User: How can a nanobody grip a surface where greasy side chains sit right beside charged and polar ones? The target is a DUF6263 family protein from Sphingobacterium, possibly just one domain of it.

Target: MEKMFTTQYPDYAIAPGESWTEENELPEFNAVAKTTYTFVEKNNQGYKFNISGSVIDNEGKTVGETKGYTISDPKTLLTIYTQSETDLEVSGAKLKTSMELKKL

Starting nanobody: QVQLQESGGGLVQAGGSLRLSCAASGSTSSILVMGWYRQAPGKEREFVAAIDIVGTTNYADSVKGRFTISRDNAKNTVYLQMNSLKPEDTAVYYCAVRLIHNILRAYWGQGTQVTVSS

In silico complex, binder last:
Amino acid sequence: MEKMFTTQYPDYAIAPGESWTEENELPEFNAVAKTTYTFVEKNNQGYKFNISGSVIDNEGKTVGETKGYTISDPKTLLTIYTQSETDLEVSGAKLKTSMELKKL
Amino acid sequence: QVQLQESGGGLVQAGGSLRLSCAASGSTSSILVMGWYRQAPGKEREFVAAIDIVGTTNYADSVKGRFTISRDNAKNTVYLQMNSLKPEDTAVYYCAVRLIHNILRAYWGQGTQVTVSS
């Protein structure tokens, strides 16, 4: 059974500087996550995308922010590397976390 | 990795009650929220209830006042008390968690069947 979260890429070609946004409902928090991916460049490791995200509650308040980047294999588009940092407010508590993912 | 084990499903007459349990094991220290979704045949999976690490609860409108979610932090276990059950509550109920380091991904249990007869 596949458990991986897969980033959804657009079905059209993109150029450096172009971006797209995904929305994800988070009903556990009465919130929606809006994540913008911006294509930065193809480098010697692969395609690099910047990640900029926000979590917005049902009153329009920003309760979370994420920033980071990912590198994808240019042939398969599978993630090779991700680094991100997230600030999040959950029920009044402020949380800060970071993530780094490396493909073996 | 986090593993989820659900229990407590079954057959019950309308107006009756059931209590579902979901125990989490593995890398549980990063769990931000635990909850329940359900999926009836031919329908999309829908949110039911959740409880976060500080005890704040959230419920779908269709279950408010009838279902109560609670948590035992020492056991990393969440419970769903389902009262005043209706035939429309018939579904497979899935335990779900979200982790602090990736809130966009939910991890799911295998599900437990709840059937409410009229």
């Amino acid at each position: 059974m596949e458990k991986m979260f897969t980033t959804q890429y657009p079905d059209y070609a993109i150029a450096p500087g172009e971006s797209w946004t995904e929305e994800n409902e988070l009903p556990e928090f009465n919130a929606v996550a809006k994540t913008t991916y911006t294509f930065v460049e193809k480098n010697n490791q692969g395609y690099k995308f910047n990640i900029s995200g926000s979590v917005i509650d049902n009153e329009g308040k920003t309760v979370g922010e994420t920033k980071g980047y990912t590198i994808s294999d240019p042939k398969t588009l599978l993630t090779i590397y991700t680094q991100s940092e997230t600030d999040l407010e959950v029920s009044g508590a402020k949380l800060k976390t970071s993530m780094e993912l490396k493909k073996l | 990795q986090v593993q989820l084990q659900e229990s407590g499903g079954g057959l019950v007459q309308a107006g009756g009650s059931l209590r579902l349990s979901c125990a989490a094991s593995g890398s549980t220290s990063s769990i931000l929220v635990m909850g329940w979704y359900r999926q009836a045949p031919g329908k999309e999976r829908e949110f039911v209830a959740a409880i976060d690490i500080v005890g704040t609860t959230n419920y779908a409108d269709s279950v408010k006042g009838r279902f109560t979610i609670s948590r035992d932090n020492a056991k990393n276990t969440v419970y769903l008390q389902m009262n005043s059950l209706k035939p429309e509550d018939t579904a497979v109920y899935y335990c779900a968690v979200r982790l602090i380091h990736n809130i966009l991904r939910a991890y799911w249990g295998q599900g437990t069947q709840v059937t409410v007869s009229s």

Model: It has to cover nonpolar patches while giving partners to any polar groups it buries. Here that means target strands bearing Leu26, Leu88 and Leu95, and a loop bearing Glu28 and Phe29. All structures and binding effects discussed are computed, not measured. Numbering runs sequentially along each chain, with no antibody scheme.

User: In the binder's CDR3, Ile100 rests on target Leu95 and Thr97. What does Ile100→Leu do?

Model: Predicted affinity increases, and this becomes the working design. Leucine keeps the same partners, so contacts don't explain the gain; moving the branch away from the backbone may ease the fit.

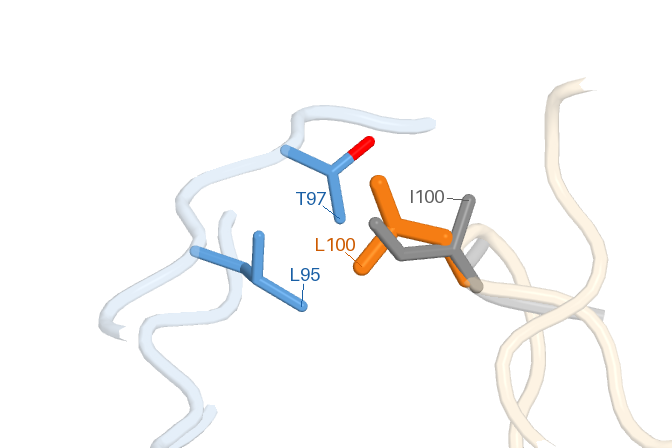
Ile100→Leu beside target Leu95 and Thr97, with the old side chain gray, the new one orange and target residues blue. Only one of the repeated predictions is pictured each time, with dashes for its possible hydrogen bonds; the text goes by what most predictions agree on, which may be fewer bonds.

User: What about Asp52→Leu, Arg98→Leu, Leu100→Tyr and His101→Phe together? Asp52 touches target Val90 and hydrogen-bonds to Ser91. Arg98 lies against target Leu26 and forms a salt bridge with Glu28. Leu100 meets target Leu95 and Thr97, while His101 grazes Thr97 and Met99.

Model: Predicted affinity decreases sharply, and no reliable binding arrangement emerges. Removing polar partners for the target's Glu28 and Ser91 may be costly, though no single swap can be blamed.

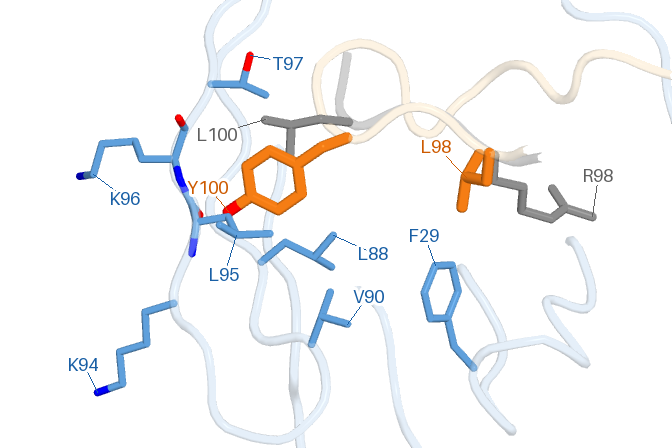
Arg98→Leu and Leu100→Tyr, overlaid on the earlier pose near target Phe29, Leu88 and Leu95.

User: And Val54→Ile, Leu100→Tyr, Leu104→Phe and Ala106→Gly? Val54 brushes target Ser91, Leu100 meets Leu95 and Thr97, Leu104 touches Asn24, and Ala106 has no steady partner.

Model: This design shows a decrease in predicted affinity. Ile54 settles against target Ser91, Phe104 moves to Leu26 and Ala33, and Tyr100 keeps only Leu95. Binder Asn102 gains target Met99, but Ile103 loses Leu26. The larger rings may disturb how CDR3 sits.

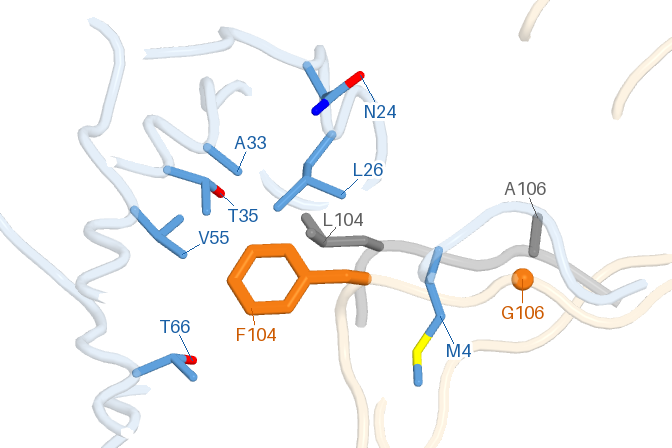
Leu104→Phe and Ala106→Gly, with target Asn24, Leu26 and Ala33.

User: Suppose the swaps are Asn58→Tyr, Arg98→Lys, Leu104→Tyr and Arg105→Val. Asn58 skims the target's Pro27, Glu28 and Asn30, Arg98 contacts Leu26 and Glu28, Leu104 touches Asn24, and Arg105 grazes Glu2.

Model: A large decrease in predicted affinity follows, with the binder's placement uncertain. Lysine keeps the charge but lacks arginine's flat, multipronged tip, which is one possible cause among several.

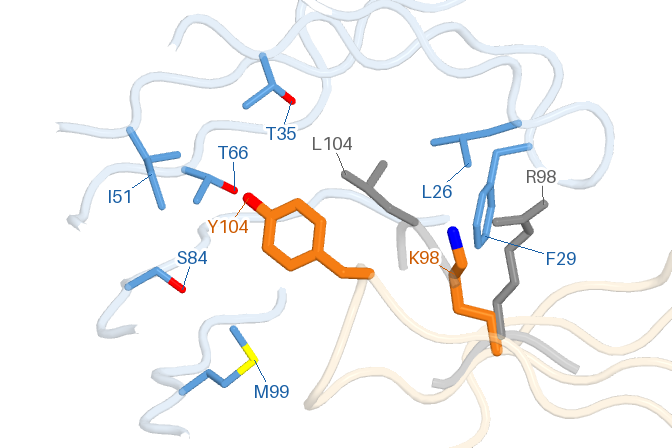
Arg98→Lys and Leu104→Tyr, overlaid on the earlier pose near target Leu26, Phe29 and Thr35.

User: How do Leu32→Ile, Val33→Phe, Leu100→Tyr and Ile103→Leu fare? In CDR1, Leu32 touches target Phe29, and Val33 touches Glu28 and Phe29. Leu100 covers target Leu95 and Thr97, and Ile103 covers Leu26 and Leu88.

Model: Predicted affinity decreases steeply, leaving no trustworthy model of the complex. A ring at binder position 33 might crowd the target loop, but that is untested alone.

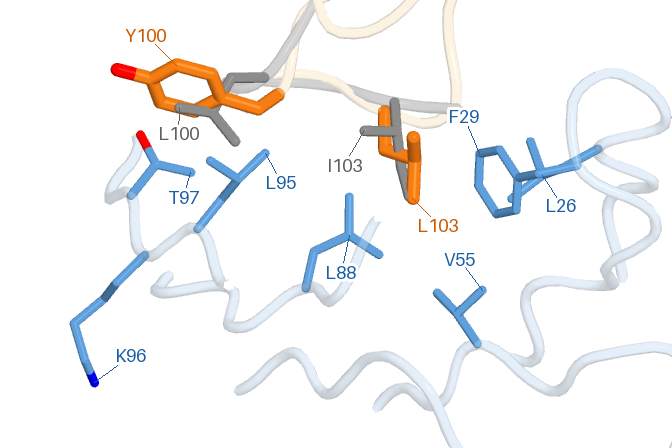
Ile103→Leu and Leu100→Tyr near target Leu26, Leu88 and Leu95.

User: What about just Ile103→Tyr, at that spot against target Leu26 and Leu88?

Model: It increases predicted affinity and joins Leu100 in the working design. Tyrosine contacts target Leu26, Val55 and Thr86 and hydrogen-bonds to Thr66. Binder Leu32 and Leu100 now cover target Leu88, and Ile53 reaches Leu95. A ring tipped with a hydroxyl seems well matched to this mix of nonpolar side chains and threonines.

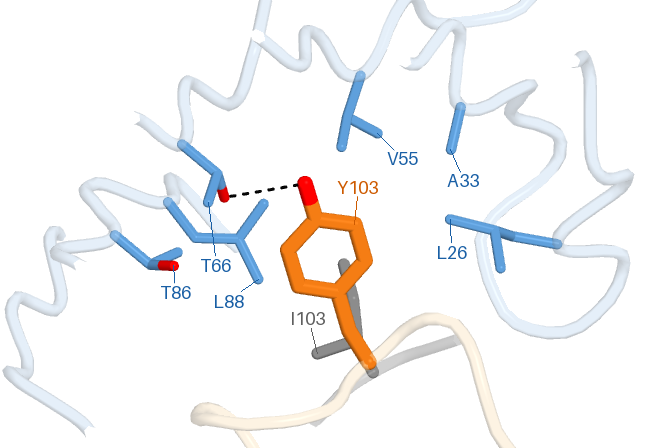
Ile103→Tyr among target Leu26, Val55, Thr66 and Thr86.

User: Take Leu32→Gln, Asp52→Lys, His101→Arg and Tyr103→Gly. Leu32 touches target Phe29, Leu88 and Val90, Asp52 meets Val90 and Ser91, His101 rests on Met99, and Tyr103 has the contacts just described.

Model: Predicted affinity decreases greatly, and the binder finds no dependable position. Deleting the ring while putting polar or charged groups beside greasy target residues probably contributes.

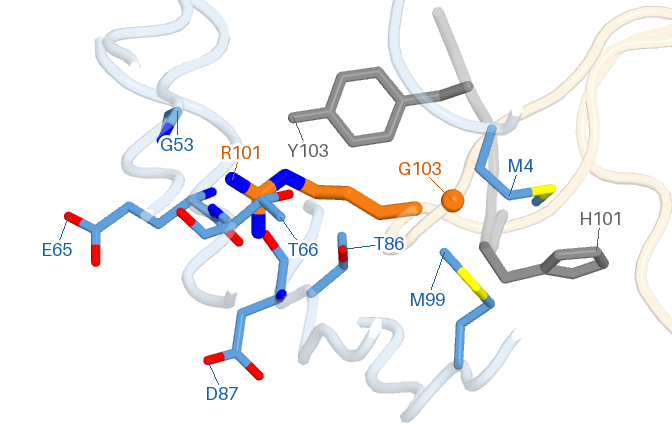
Tyr103→Gly and His101→Arg, overlaid on the earlier pose near target Thr66, Thr86 and Met99.

User: What does Asp52→Met do alone? The aspartate, in CDR2, touches target Val90 and hydrogen-bonds to Ser91.

Model: It decreases predicted affinity. Methionine lies against target Phe29 and Val90, but the hydrogen bond disappears and binder Ile53 loses target Leu95. In these surroundings, the added packing apparently fails to repay those losses.

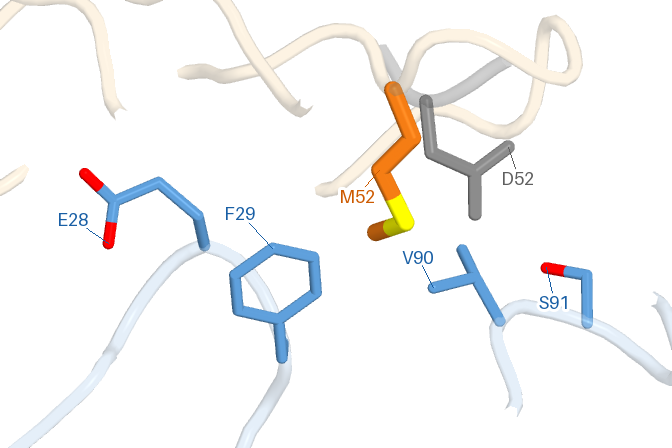
Asp52→Met with target Phe29, Val90 and Ser91.

User: And Arg98→Ser, where the arginine lies along target Leu26 and pairs with Glu28?

Model: The decrease in predicted affinity is large, with no credible bound arrangement. This single swap shows that the arginine matters, probably because serine can neither reach the leucine nor balance the glutamate's charge.

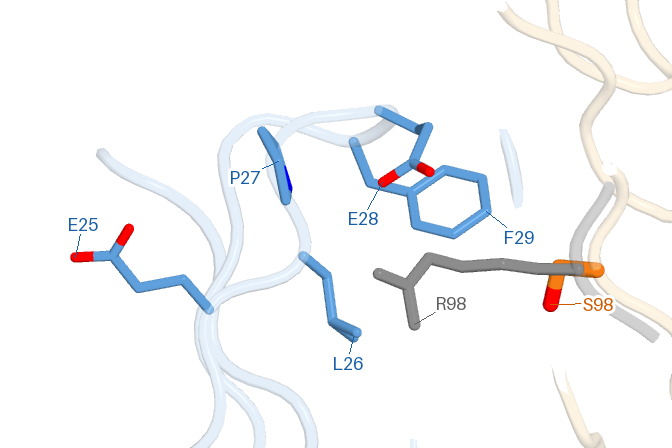
Arg98→Ser, overlaid on the earlier pose beside target Leu26 and Glu28.

User: Binder Leu32 touches target Phe29, Leu88 and Val90. What happens with Leu32→Thr?

Model: Predicted affinity is about unchanged, so the working design keeps leucine. Threonine retains only target Phe29, and binder Asn58 loses its hydrogen bond to target Asn30. Binder Ile53 picks up target Val90, which may compensate.

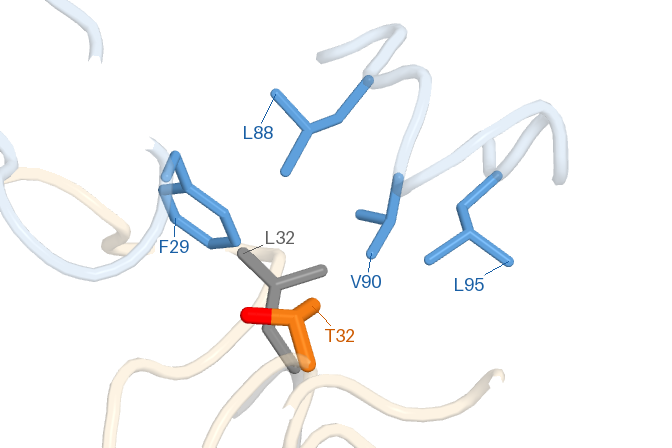
Leu32→Thr near target Phe29, Leu88 and Val90.

User: What of Asn102→Asp, where the asparagine touches target Met4?

Model: Predicted affinity holds roughly steady, and the swap is not kept. Aspartate has no stable target partner, suggesting that the methionine contact contributes little.

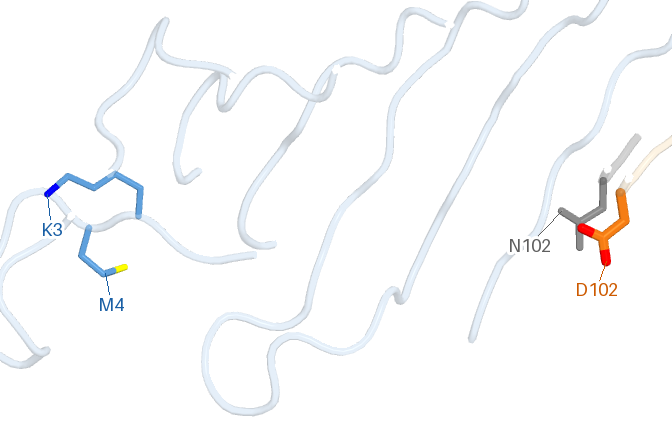
Asn102→Asp near target Lys3 and Met4.

User: Consider Leu32→Val, Val33→Met, Asn102→Met and Tyr103→Asn. Leu32 meets the target's Phe29, Leu88 and Val90, Val33 meets Glu28 and Phe29, and Asn102 meets Met4. Tyr103 contacts target Leu26, Val55, Thr66 and Thr86.

Model: Predicted affinity decreases markedly, and the binder shifts. Asn103 hydrogen-bonds to target Thr35 and the Lys34 backbone, and touches Gly53 and Thr66. Val32 sits on target Leu88 and Leu95, Met33 keeps the old partners, and Met102 only skims Thr82. The new hydrogen bonds may be poor substitutes for the ring, though the other swaps cloud that reading.

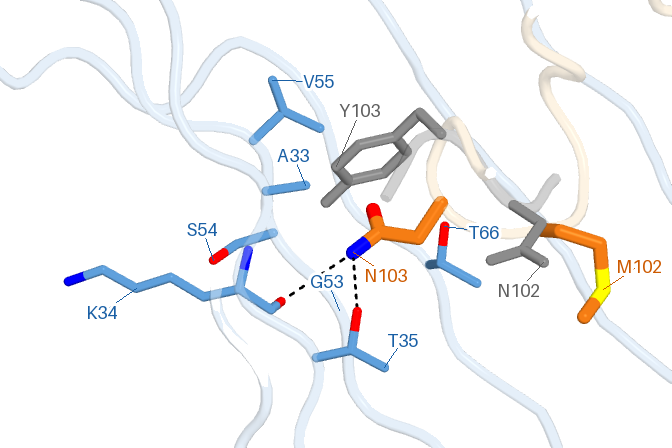
Tyr103→Asn and Asn102→Met near target Lys34, Thr35 and Thr66, with the old binder overlaid on the new pose.

User: How about Asp52→Ile, again replacing the partner of target Val90 and Ser91?

Model: Here predicted affinity decreases a great deal. Like methionine, isoleucine touches target Phe29 and Val90, gives up the hydrogen bond and costs binder Ile53 its contact with target Leu95. The contacts don't explain the larger penalty; its stiff, branched shape might.

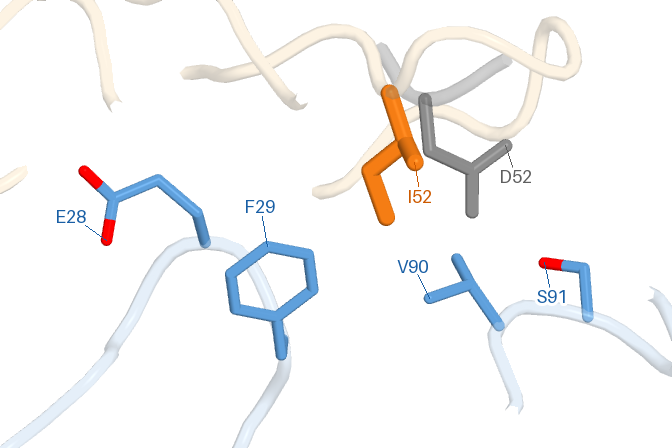
Asp52→Ile with target Phe29, Val90 and Ser91.

User: What comes of Leu32→Trp, Thr56→Ser, Tyr103→Phe and Leu104→Lys? Leu32 covers target Phe29, Leu88 and Val90, Thr56 hydrogen-bonds to Ser91, Tyr103 to Thr66 amid its packing, and Leu104 touches Phe5 and Asn24.

Model: They decrease predicted affinity heavily, and the complex cannot be modelled with confidence. Tryptophan may be too bulky, and phenylalanine lacks the hydroxyl for target Thr66, but these effects can't be separated.

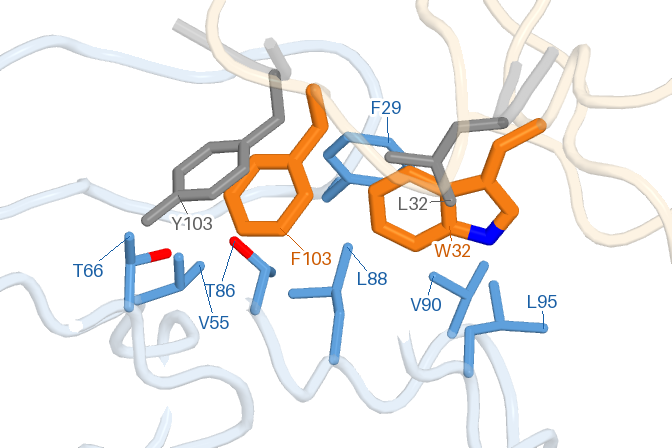
Tyr103→Phe and Leu32→Trp, overlaid on the earlier pose near target Phe29, Thr66 and Leu88.

User: And Val54→Trp, His101→Gln, Leu104→Tyr and Tyr107→Arg? Val54 touches target Ser91, His101 touches Met99, Leu104 touches Phe5 and Asn24, and Tyr107 brushes Glu2.

Model: Predicted affinity decreases. Trp54 spreads over target Val90, Ser91, Ala93 and Leu95, and binder Arg105 hydrogen-bonds to the target's Thr6 backbone. However, Gln101 and Tyr104 make only glancing contact, and Arg107 nothing steady. Binder Leu32 loses target Leu88 to Tyr103, and Ile53 loses Leu95, so the new packing may merely displace the old.

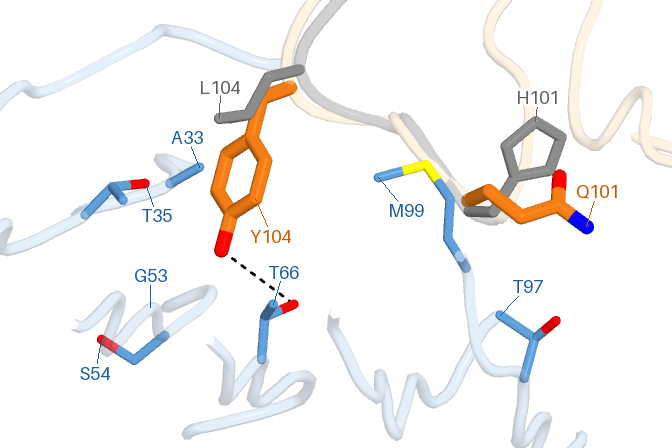
Leu104→Tyr and His101→Gln near target Ala33, Thr97 and Met99.

User: What about Val33→Ser, Asp52→Met, Ile53→Asn and Leu104→Thr? Val33 touches target Glu28 and Phe29, Asp52 meets Val90 and Ser91, Ile53 rests on Leu95, and Leu104 on Phe5 and Asn24.

Model: Predicted affinity increases, and all four enter the working design. Ser33 keeps target Glu28, while Met52 spans Glu28, Phe29 and Val90. Asn53 only brushes target Leu95, Thr104 keeps Asn24, and binder Val54 gains Val90. Since methionine alone was unfavorable, its context evidently matters. The smaller serine may make room for it, although no design isolates that pairing.

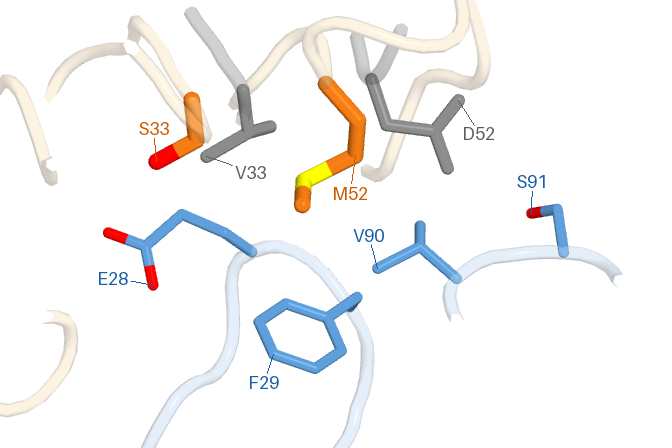
Asp52→Met and Val33→Ser beside target Glu28, Phe29 and Val90.

User: Which design is best overall, and what does this target want?

Model: That last one, with a confidently modelled interface and predicted affinity far above the start: QVQLQESGGGLVQAGGSLRLSCAASGSTSSILSMGWYRQAPGKEREFVAAIMNVGTTNYADSVKGRFTISRDNAKNTVYLQMNSLKPEDTAVYYCAVRLLHNYTRAYWGQGTQVTVSS

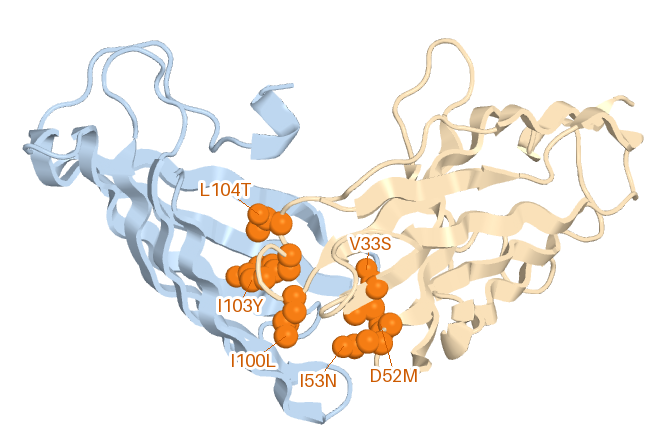
The whole final complex, target pale blue and binder pale orange, with side chains that differ from the start as orange spheres.

The predictions favor arginine at binder position 98, pairing with target Glu28 and lying against Leu26. They favor tyrosine at 103, with its ring on target Leu26 and Val55 and its hydroxyl at Thr66, and leucine at 100 over Leu88, Leu95 and Thr97. Framework Tyr37 and Phe47 cover target Pro27 and Glu28, with Tyr37 hydrogen-bonding to the glutamate, though neither was varied. Binder Thr56 and Asn58 add hydrogen bonds to target Ser91 and Asn30.

Binder position 52 favors aspartate, or methionine when accompanied by Ser33, Asn53 and Thr104. Position 32 tolerates threonine, and 102 aspartate. The predictions argue against losing Arg98 or placing isoleucine at 52. Designs that replace Tyr103 or put rings at 100 or 104 also fare worse, though always with other swaps sharing the blame.